# Tuning a Nanobody Against PSF1, One Substitution at a Time

The target was PSF1, a protein of the GINS complex, which helps drive DNA replication; the sequence came from Percomorphaceae fishes and may be one domain of the protein. The binder was a nanobody, a single antibody domain that usually grips its target with three loops, CDR1 to CDR3.

Target sequence: MFCEKAVELIRELHRMSDGQLPAFNEDGLRQVLQEMEALYEQNQSDVNEAKAAGRSELIPSIKLRHCCLLRNQRCITAYLYDRLLRIRALRWEYGSVLPANVRFHMNAEELQWFGQYKKSLACFMRSLGAGEGLDITQDMKPPKSLYIEVRCLKDHGEFEIDDGTVILLKKNSQHFLPRWKCEQLIRQGVLEHVVS

Starting binder sequence: QVQLQESGGGLVQAGGSLRLSCTASGRTDGLNAMGWFRQAPGKDREFVAAIHLFFGFTDNAGSVKGRFTISRDNAKNTVYLQMNSLKPEDTAVYYCAASPRFSTKTEESYAYWGQGTQVTVSS

Computed backbone of the complex, before any changes:
């Protein structure tokens, strides 16, 4: 009976495969918090009665409710933390702009956290490579599989990359860009792959 | 290690409004809830409203539901109690409280308390 809603929150999350984010379950979380409030109130009442009236037979029930409180707290913490880990993984998979359906499933606090996370990550990445910056989110793989070095063959104008940063694609400029963003432009003759 | 500072109390006529604020300072990273309690002369301190700091969920006592709204500054560490349609029975000392626990309505769950601010509603 106790902790059933908290366990269901965890089960709901685990039914979704890794890399997916279900909608934030506000109603389920509220039910867990309501159960925790009731358990805490009953425990305070029983602790007070056990002290005042010397009723040691209440101690096993107090201990059981305390264990239920701890289990509920761990489940809530795990639910929230696993969601943040999934959001973090989605940043590394999709870049700084998450798909609209993912953002729709996030609550306001998760959106705020994500904003801070990507600012911190961008700041850290800019500090790497002797102050020139290094994008560590793209790869544990060779650059030729995900990022390629390209040269602009003609002026194309502004090109948006991670976190809203805009670069100017100017004739003869060179850039290190994601392959999937470059393929259409290479086919069109705007960019060429620089092979070292 | 958490200090709470209330402000915004005072005298107001019935039907009027006040906004209380409470700023938390010190080691606030372990807090899960902040709330307001009040104590009228000769009465026990009673729950008024609370907010869960990570989730943003709010709870109000039945006696103030629809009239009082608790909210939080986006910069965190400051909560507000908007009190509308004030009645003389709302006259009390209002205490800000903060808790490391998820329970919000039980006075004993709150580890940190402010000094209180007087709200007086005249008829």
């Amino acid at each position: 009976m106790f902790c059933e809603k908290a366990v269901e929150l965890i089960r709901e999350l685990h039914r979704m495969s890794d890399g997916q984010l279900p909608a934030f379950n506000e109603d389920g979380l509220r039910q867990v918090l309501q159960e925790m409030e009731a358990l805490y109130e009953q425990n305070q009442s029983d602790v007070n009665e056990a002290k005042a009236a010397g009723r040691s037979e209440l101690i096993p029930s107090i201990k059981l409710r305390h264990c239920c409180l701890l289990r509920n707290q761990r489940c809530i913490t795990a639910y929230l933390y696993d969601r943040l880990l999934r959001i973090r993984a989605l940043r590394w998979e999709y870049g700084s702009v998450l798909p609209a359906n993912v953002r729709f499933h996030m609550n306001a606090e998760e959106l705020q956290w994500f904003g801070q996370y990507k600012k911190s990550l961008a700041c850290f990445m800019r500090s790497l490579g002797a102050g020139e910056g290094l994008d560590i989110t793209q790869d544990m793989k060779p650059p030729k599989s995900l990022y390629i070095e390209v040269r602009c063959l003609k002026d194309h104008g502004e090109f948006e990359i991670d976190d809203g940063t805009v670069i100017l694609l100017k004739k003869n400029s060179q850039h290190f860009l994601p392959r999937w963003k470059c393929e259409q432009l290479i086919r069109q003759g705007v960019l060429e792959h620089v092979v070292s | 290690q958490v200090q709470l500072q209330e402000s915004g109390g005072g005298l107001v006529q019935a039907g009027g409004s006040l906004r209380l604020s409470c700023t938390a300072s010190g080691r606030t990273d372990g807090l899960n809830a902040m709330g307001w309690f009040r104590q009228a002369p000769g009465k026990d301190r009673e729950f008024v409203a609370a907010i869960h700091l990570f989730f943003g969920f709010t709870d109000n006592a039945g006696s103030v539901k629809g009239r009082f709204t608790i909210s939080r500054d986006n910069a965190k560490n400051t909560v507000y109690l908007q009190m509308n349609s004030l009645k003389p029975e709302d006259t009390a000392v209002y205490y800000c409280a903060a808790s490391p626990r998820f329970s919000t309505k039980t006075e004993e769950s709150y580890a940190y308390w402010g000094q209180g601010t007087q709200v007086t509603v005249s008829s």

Residues are numbered sequentially along each chain, not by an antibody scheme. The structures and effects described here are plausible but unverified predictions from a structural model, and whether any of these designs really binds is unknown.

In the starting model, two binder loops did the work. CDR2 laid H52, F54, F55 and F57 over a largely nonpolar patch of target helix that included L29, L33, I76 and L80. CDR3 placed F102 among the target's L33, M36, Q73 and I76, while its neighbors ran along the target's E37, Y40 and Q44. The backbones of T104, K105 and T106 hydrogen-bonded to E37. Each trial below altered the parent, meaning the best design so far.

## 1. T104S

With T104S, in CDR3, the binder was predicted to bind the target less tightly than the parent. In the parent, the backbone of T104 hydrogen-bonded to the target's E37. The model gave no trustworthy placement for S104, so its new contacts could not be compared. Serine keeps threonine's hydroxyl but lacks its methyl group, and that lost bulk may have mattered. The parent stayed as it was.

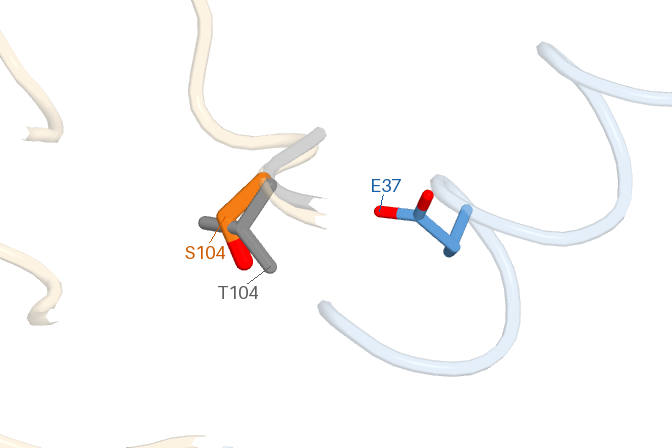
Close-up of T104S laid onto the parent's pose, with the old side chain gray, the new one orange and the target's E37 blue. Dashes in these pictures mark polar contacts in a single prediction; the discussion ignores those that don't recur across predictions.

## 2. E108S

The binder with E108S, near the end of CDR3, was predicted to outbind the parent. E108 had only packed against the target's Q44. S108 still packed there, and added a side-chain hydrogen bond to Q44 and a backbone hydrogen bond to Y40. The likely reason is that a small, uncharged hydroxyl suited this polar spot better than a longer, negatively charged side chain. Elsewhere, the binder's F57 also reached the target's F24. E108S was carried forward into a new parent.

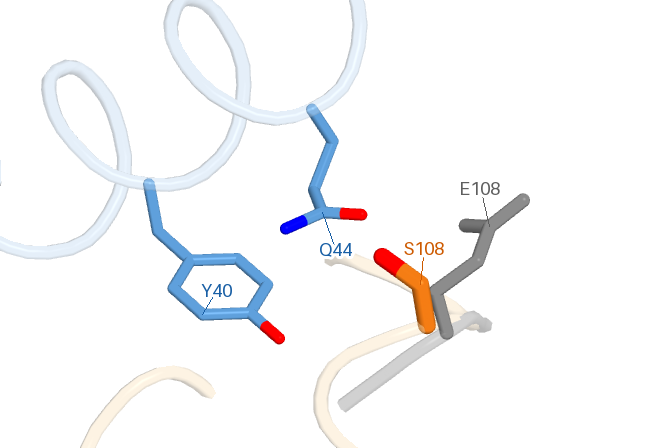
Close-up of E108S beside the target's Y40 and Q44.

## 3. H52Y

Consider H52Y, in CDR2, which was predicted to improve binding by a large margin. Both H52 and Y52 packed on the target's L33, so the direct contact hardly changed in kind. Tyrosine's larger aromatic ring may have covered that leucine better. Other changes went both ways: F55 reached F24, the backbone of G56 hydrogen-bonded to E109, and the side chain of S103 hydrogen-bonded to the backbone of M36, while F54 lost its packing on L80 and T106 lost its hydrogen bonds to E37. These contacts do not fully explain so large a gain. H52Y joined E108S in the new parent.

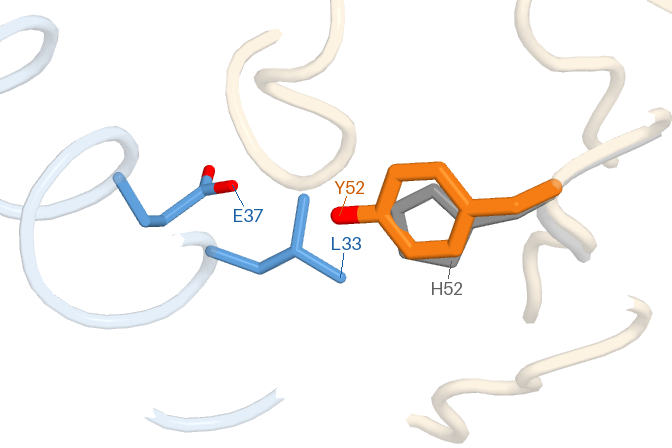
Close-up of H52Y with the target's L33 and E37.

## 4. F102S

F102S, in CDR3, and its consequence for complex formation with the target: a large predicted loss. In the parent, F102 packed on the target's L33, M36, Q73 and I76. S102 had no reliable modelled position. Serine is small and polar, so it probably could not fill a mostly nonpolar site that had held an aromatic ring. The parent was kept.

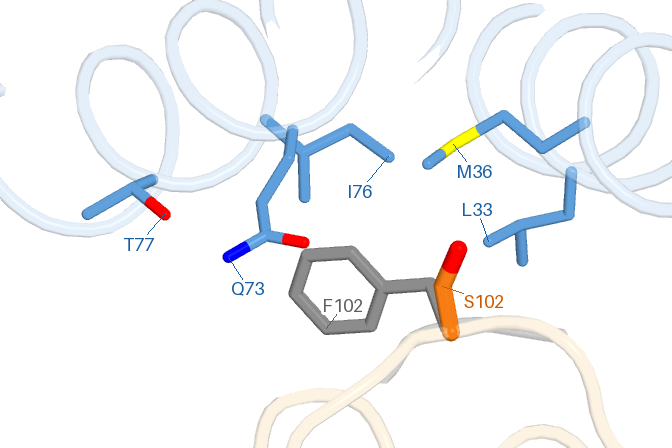
Close-up of F102S laid onto the parent's pose, with the target's L33, M36, Q73, I76 and T77.

## 5. F57Y with S108I

For the variant with F57Y in CDR2 and S108I in CDR3, predicted affinity decreased sharply relative to the parent. F57 had packed on the target's F24, E26, L29, R30 and L33, while S108 had hydrogen-bonded to Y40 and Q44. Neither replacement settled into a dependable pose. Isoleucine cannot make side-chain hydrogen bonds, and tyrosine brings a polar hydroxyl to a mainly nonpolar site; either could have contributed, and the pair cannot be separated. The parent was unchanged.

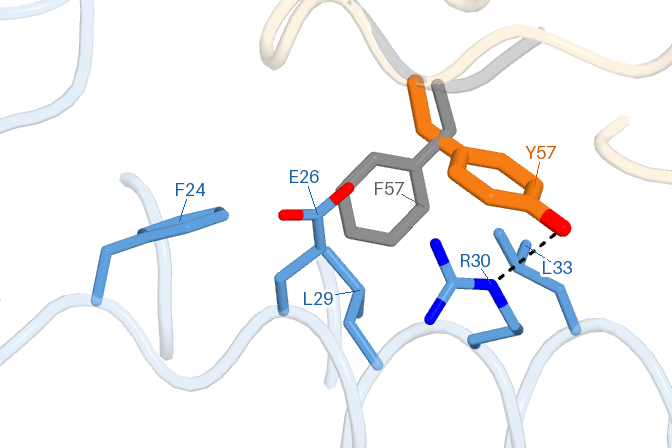
Close-up of F57Y with the target's F24, E26, L29, R30 and L33.

## 6. F57A with K105R

With F57A in CDR2 and K105R in CDR3, the binder was predicted to bind the target far less tightly. The parent's F57 covered the same five target residues as before, and K105 packed on E37 while its backbone hydrogen-bonded there. The model could not place either new residue with confidence. Alanine would leave most of the phenylalanine's space empty, whereas arginine keeps lysine's positive charge, so the loss of the ring is the likelier cause, though this trial did not isolate it. The parent carried on.

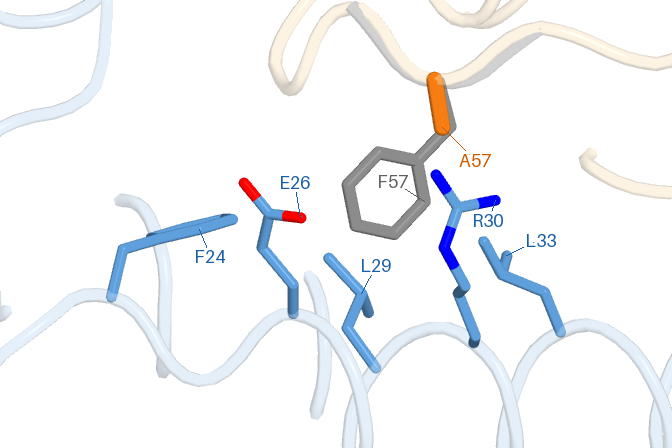
Close-up of F57A laid onto the parent's pose, with the target's F24, E26, L29, R30 and L33.

## 7. F57S with T104I

The binder with F57S in CDR2 and T104I in CDR3 was predicted to underperform the parent by a wide margin. F57 had been packing broadly, and the backbone of T104 had been bonded to the target's E37. Again, neither new side chain could be located securely. Serine is small and polar where the phenylalanine was large and nonpolar, which may account for much of the loss, but T104I could have added to it. The parent remained in place.

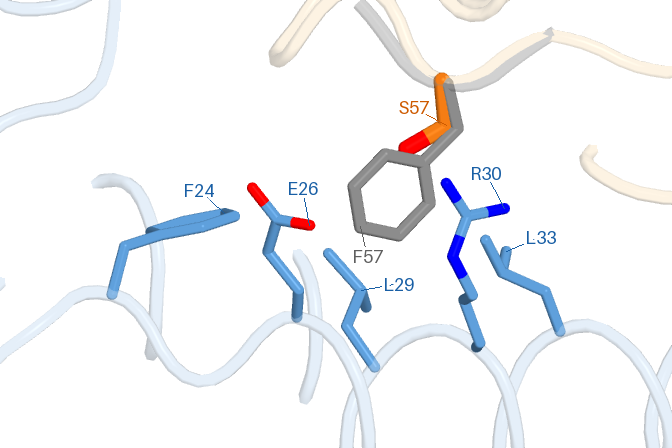
Close-up of F57S laid onto the parent's pose, with the target's F24, E26, L29, R30 and L33.

## 8. F54Y

Consider F54Y, in CDR2, which was predicted to leave binding about the same. F54 only grazed the target's L80, N107 and E109, and Y54 touched L80 and E109 just as lightly. A residue with so little contact probably has little to lose or gain from an added hydroxyl. The backbone hydrogen bond from G56 to E109 disappeared, without a visible cost. The substitution was not carried forward.

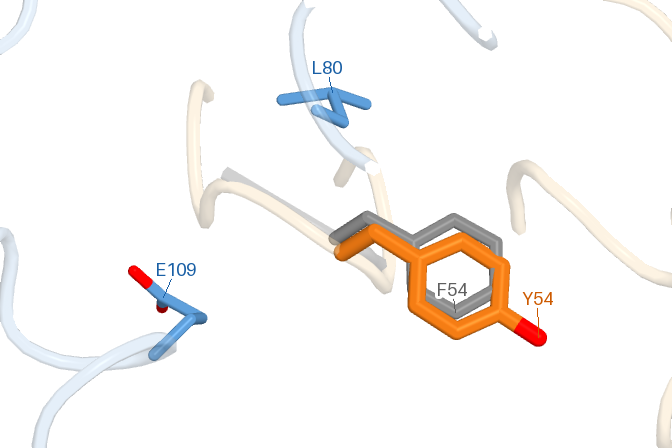
Close-up of F54Y with the target's L80 and E109.

## 9. T104S, in the newer parent

T104S, tried again now that the parent held E108S and H52Y, and its consequence for complex formation: a predicted loss. This time S104 was placed, and its backbone kept the hydrogen bond to the target's E37. The surroundings shifted: S103 exchanged its bond to the backbone of M36 for one to E37, T106 regained its bonds to E37, and S108 lost its bonds to Y40. With gains and losses mixed, the contacts do not settle the cause, though the missing methyl group remains a possible one. The parent stayed.

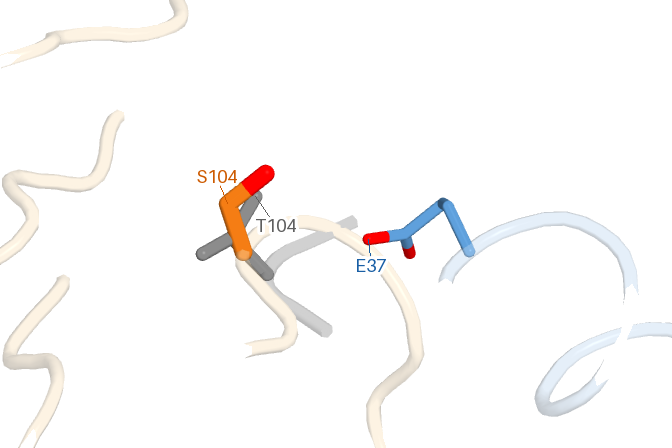
Close-up of T104S with the target's E37.

## 10. R101T with S103L

For the variant with R101T and S103L, both in CDR3, predicted affinity increased relative to the parent. R101 had packed on the target's Y40; T101 packed on Q73 instead. S103 had packed on Y40 and hydrogen-bonded to the backbone of M36; L103 gave up that bond but packed on M36, E37 and Y40. Leucine's larger nonpolar surface may have helped, but the two substitutions came together, so neither can claim the gain. Both were carried forward into a new parent.

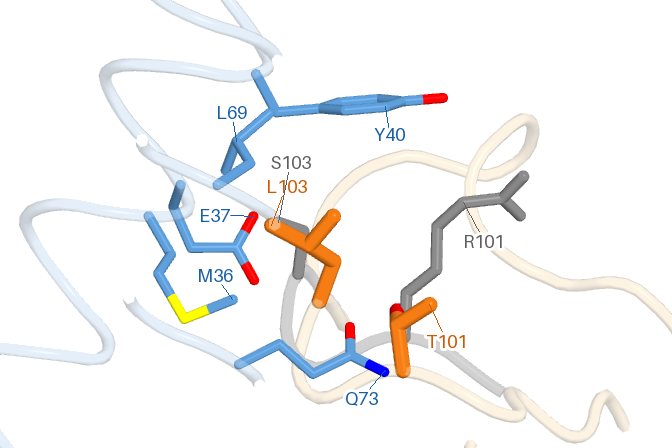
Close-up of R101T and S103L with the target's M36, E37, Y40, L69 and Q73.

## 11. F54Y, in the newer parent

With F54Y, now tested beside T101 and L103, the binder was predicted to bind the target about as tightly as the parent. Both F54 and Y54 lay only lightly against the target's L80, N107 and E109. The slight contact again offers a simple reason for the slight effect. The parent was kept.

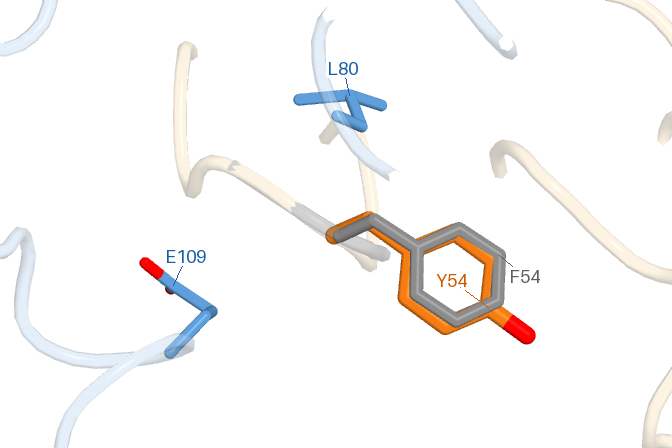
Close-up of F54Y with the target's L80 and E109.

## 12. T106S

The binder with T106S, in CDR3, was predicted to match the parent. T106 packed on the target's Y40; S106 did too, and added a hydrogen bond to Q44. Serine's smaller surface may have offset that extra bond. The parent did not change.

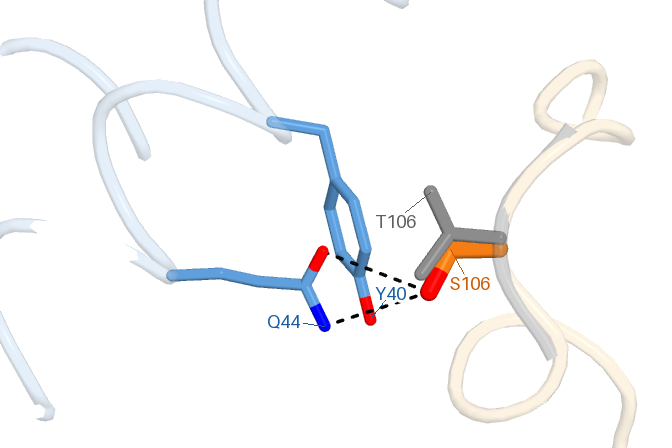
Close-up of T106S with the target's Y40 and Q44.

## 13. L53Y with F55I

Consider L53Y and F55I, both in CDR2, which together were predicted to leave binding about the same. L53 had only brushed the target's E109, and Y53 held no lasting contact. F55 had packed on F24, L29, L33 and L80; I55 kept only F24 and L80. The backbone of F102 gained a hydrogen bond to Q73, while the G56 bond to E109 and T101's packing on Q73 were lost. Isoleucine is still nonpolar, which may be why the change was tolerated. The parent stayed.

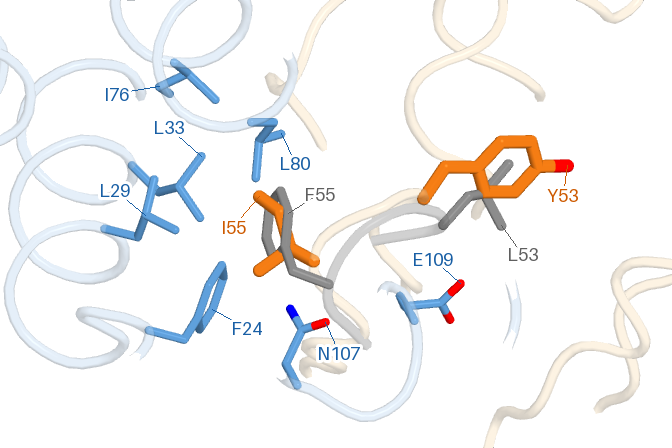
Close-up of L53Y and F55I with the target's F24, L29, L33, I76, L80, N107 and E109.

## 14. A33I with T104S

A33I, in CDR1, with T104S, in CDR3, and their consequence for complex formation: no clear predicted difference. Residue 33 held no steady contact with the target before or after. T104 had bonded to E37 through both backbone and side chain, and S104 kept only the backbone bond. N74's bond to Q112, T101's packing on Q73 and K105's packing on E37 also vanished. The contacts suggest a loss, so they do not explain the even result. The parent was retained.

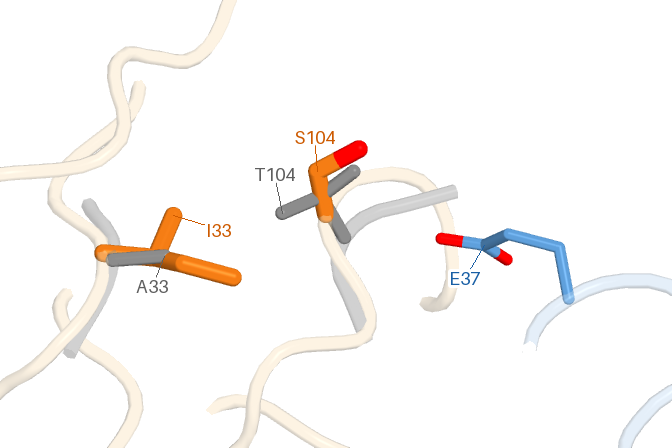
Close-up of A33I and T104S with the target's E37.

## 15. L53I

For the variant with L53I, in CDR2, predicted affinity roughly matched the parent's. Both L53 and I53 only skimmed the target's E109. Leucine and isoleucine are similar in size and equally nonpolar, so little change would be expected. The parent carried on.

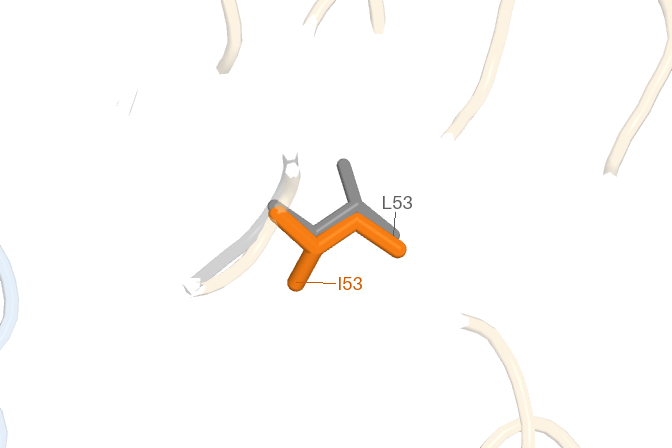
Close-up of L53I, with no target residue near enough to be drawn.

## 16. F102V

With F102V, in CDR3, the binder was predicted to bind the target less tightly. F102 had packed on the target's L33, M36, Q73, I76 and L80; V102 kept the first three but lost I76 and L80. Valine is nonpolar, but smaller and without a ring, so it probably filled the site only in part. F55, G56 and T101 each lost a contact as well. The parent stood.

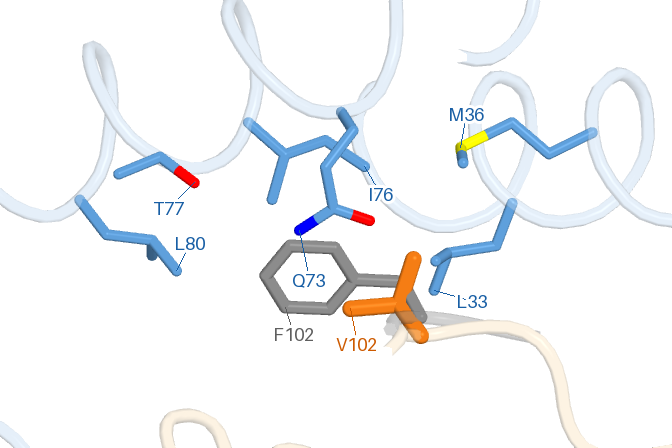
Close-up of F102V with the target's L33, M36, Q73, I76, T77 and L80.

## The best design

The best design was the parent formed in trial 10, carrying H52Y, R101T, S103L and E108S. It was predicted to bind far better than the starting design, with a confidently modelled interface.

Final binder sequence: QVQLQESGGGLVQAGGSLRLSCTASGRTDGLNAMGWFRQAPGKDREFVAAIYLFFGFTDNAGSVKGRFTISRDNAKNTVYLQMNSLKPEDTAVYYCAASPTFLTKTESSYAYWGQGTQVTVSS

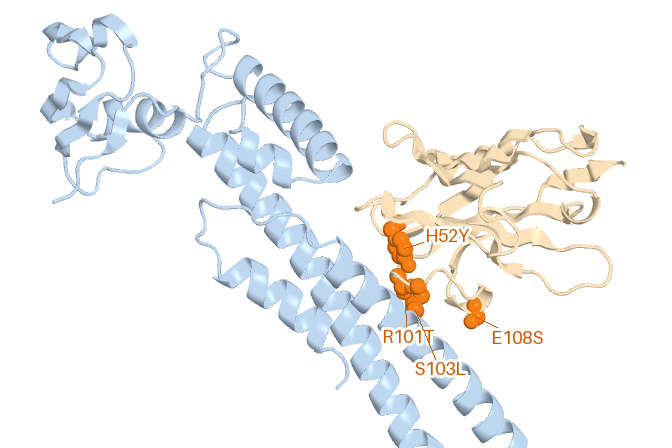
The whole final complex, with the target pale blue, the binder pale orange and the side chains that differ from the start shown as orange spheres.

## What this target wants from a binder

The predictions favor a binder that fills the target's nonpolar helical patch with large aromatic side chains. Position 102 is the clearest case: phenylalanine was preferred, valine cost some predicted affinity and serine cost much more. Position 57 also appears to need phenylalanine, since tyrosine, alanine and serine all accompanied large losses, although each came with a second substitution. At position 52, tyrosine over the target's L33 was strongly favored over histidine.

Around the target's E37, Y40 and Q44, the needs were finer. Serine was favored over glutamate at position 108, where it could hydrogen-bond; isoleucine there was tried only within a losing pair. Threonine at 104 looks worth keeping, since serine alone lost twice, though it broke even beside A33I. Leucine at 103 and threonine at 101 were favored as a pair, with their separate shares unknown. Position 106 accepted either threonine or serine.

Positions 53 and 54, at the edge of the interface, offered little leverage, and 55 tolerated isoleucine in the one pair that tested it. The predictions advise against putting small or polar side chains in place of the buried rings, and against expecting much from residues that hardly meet the target.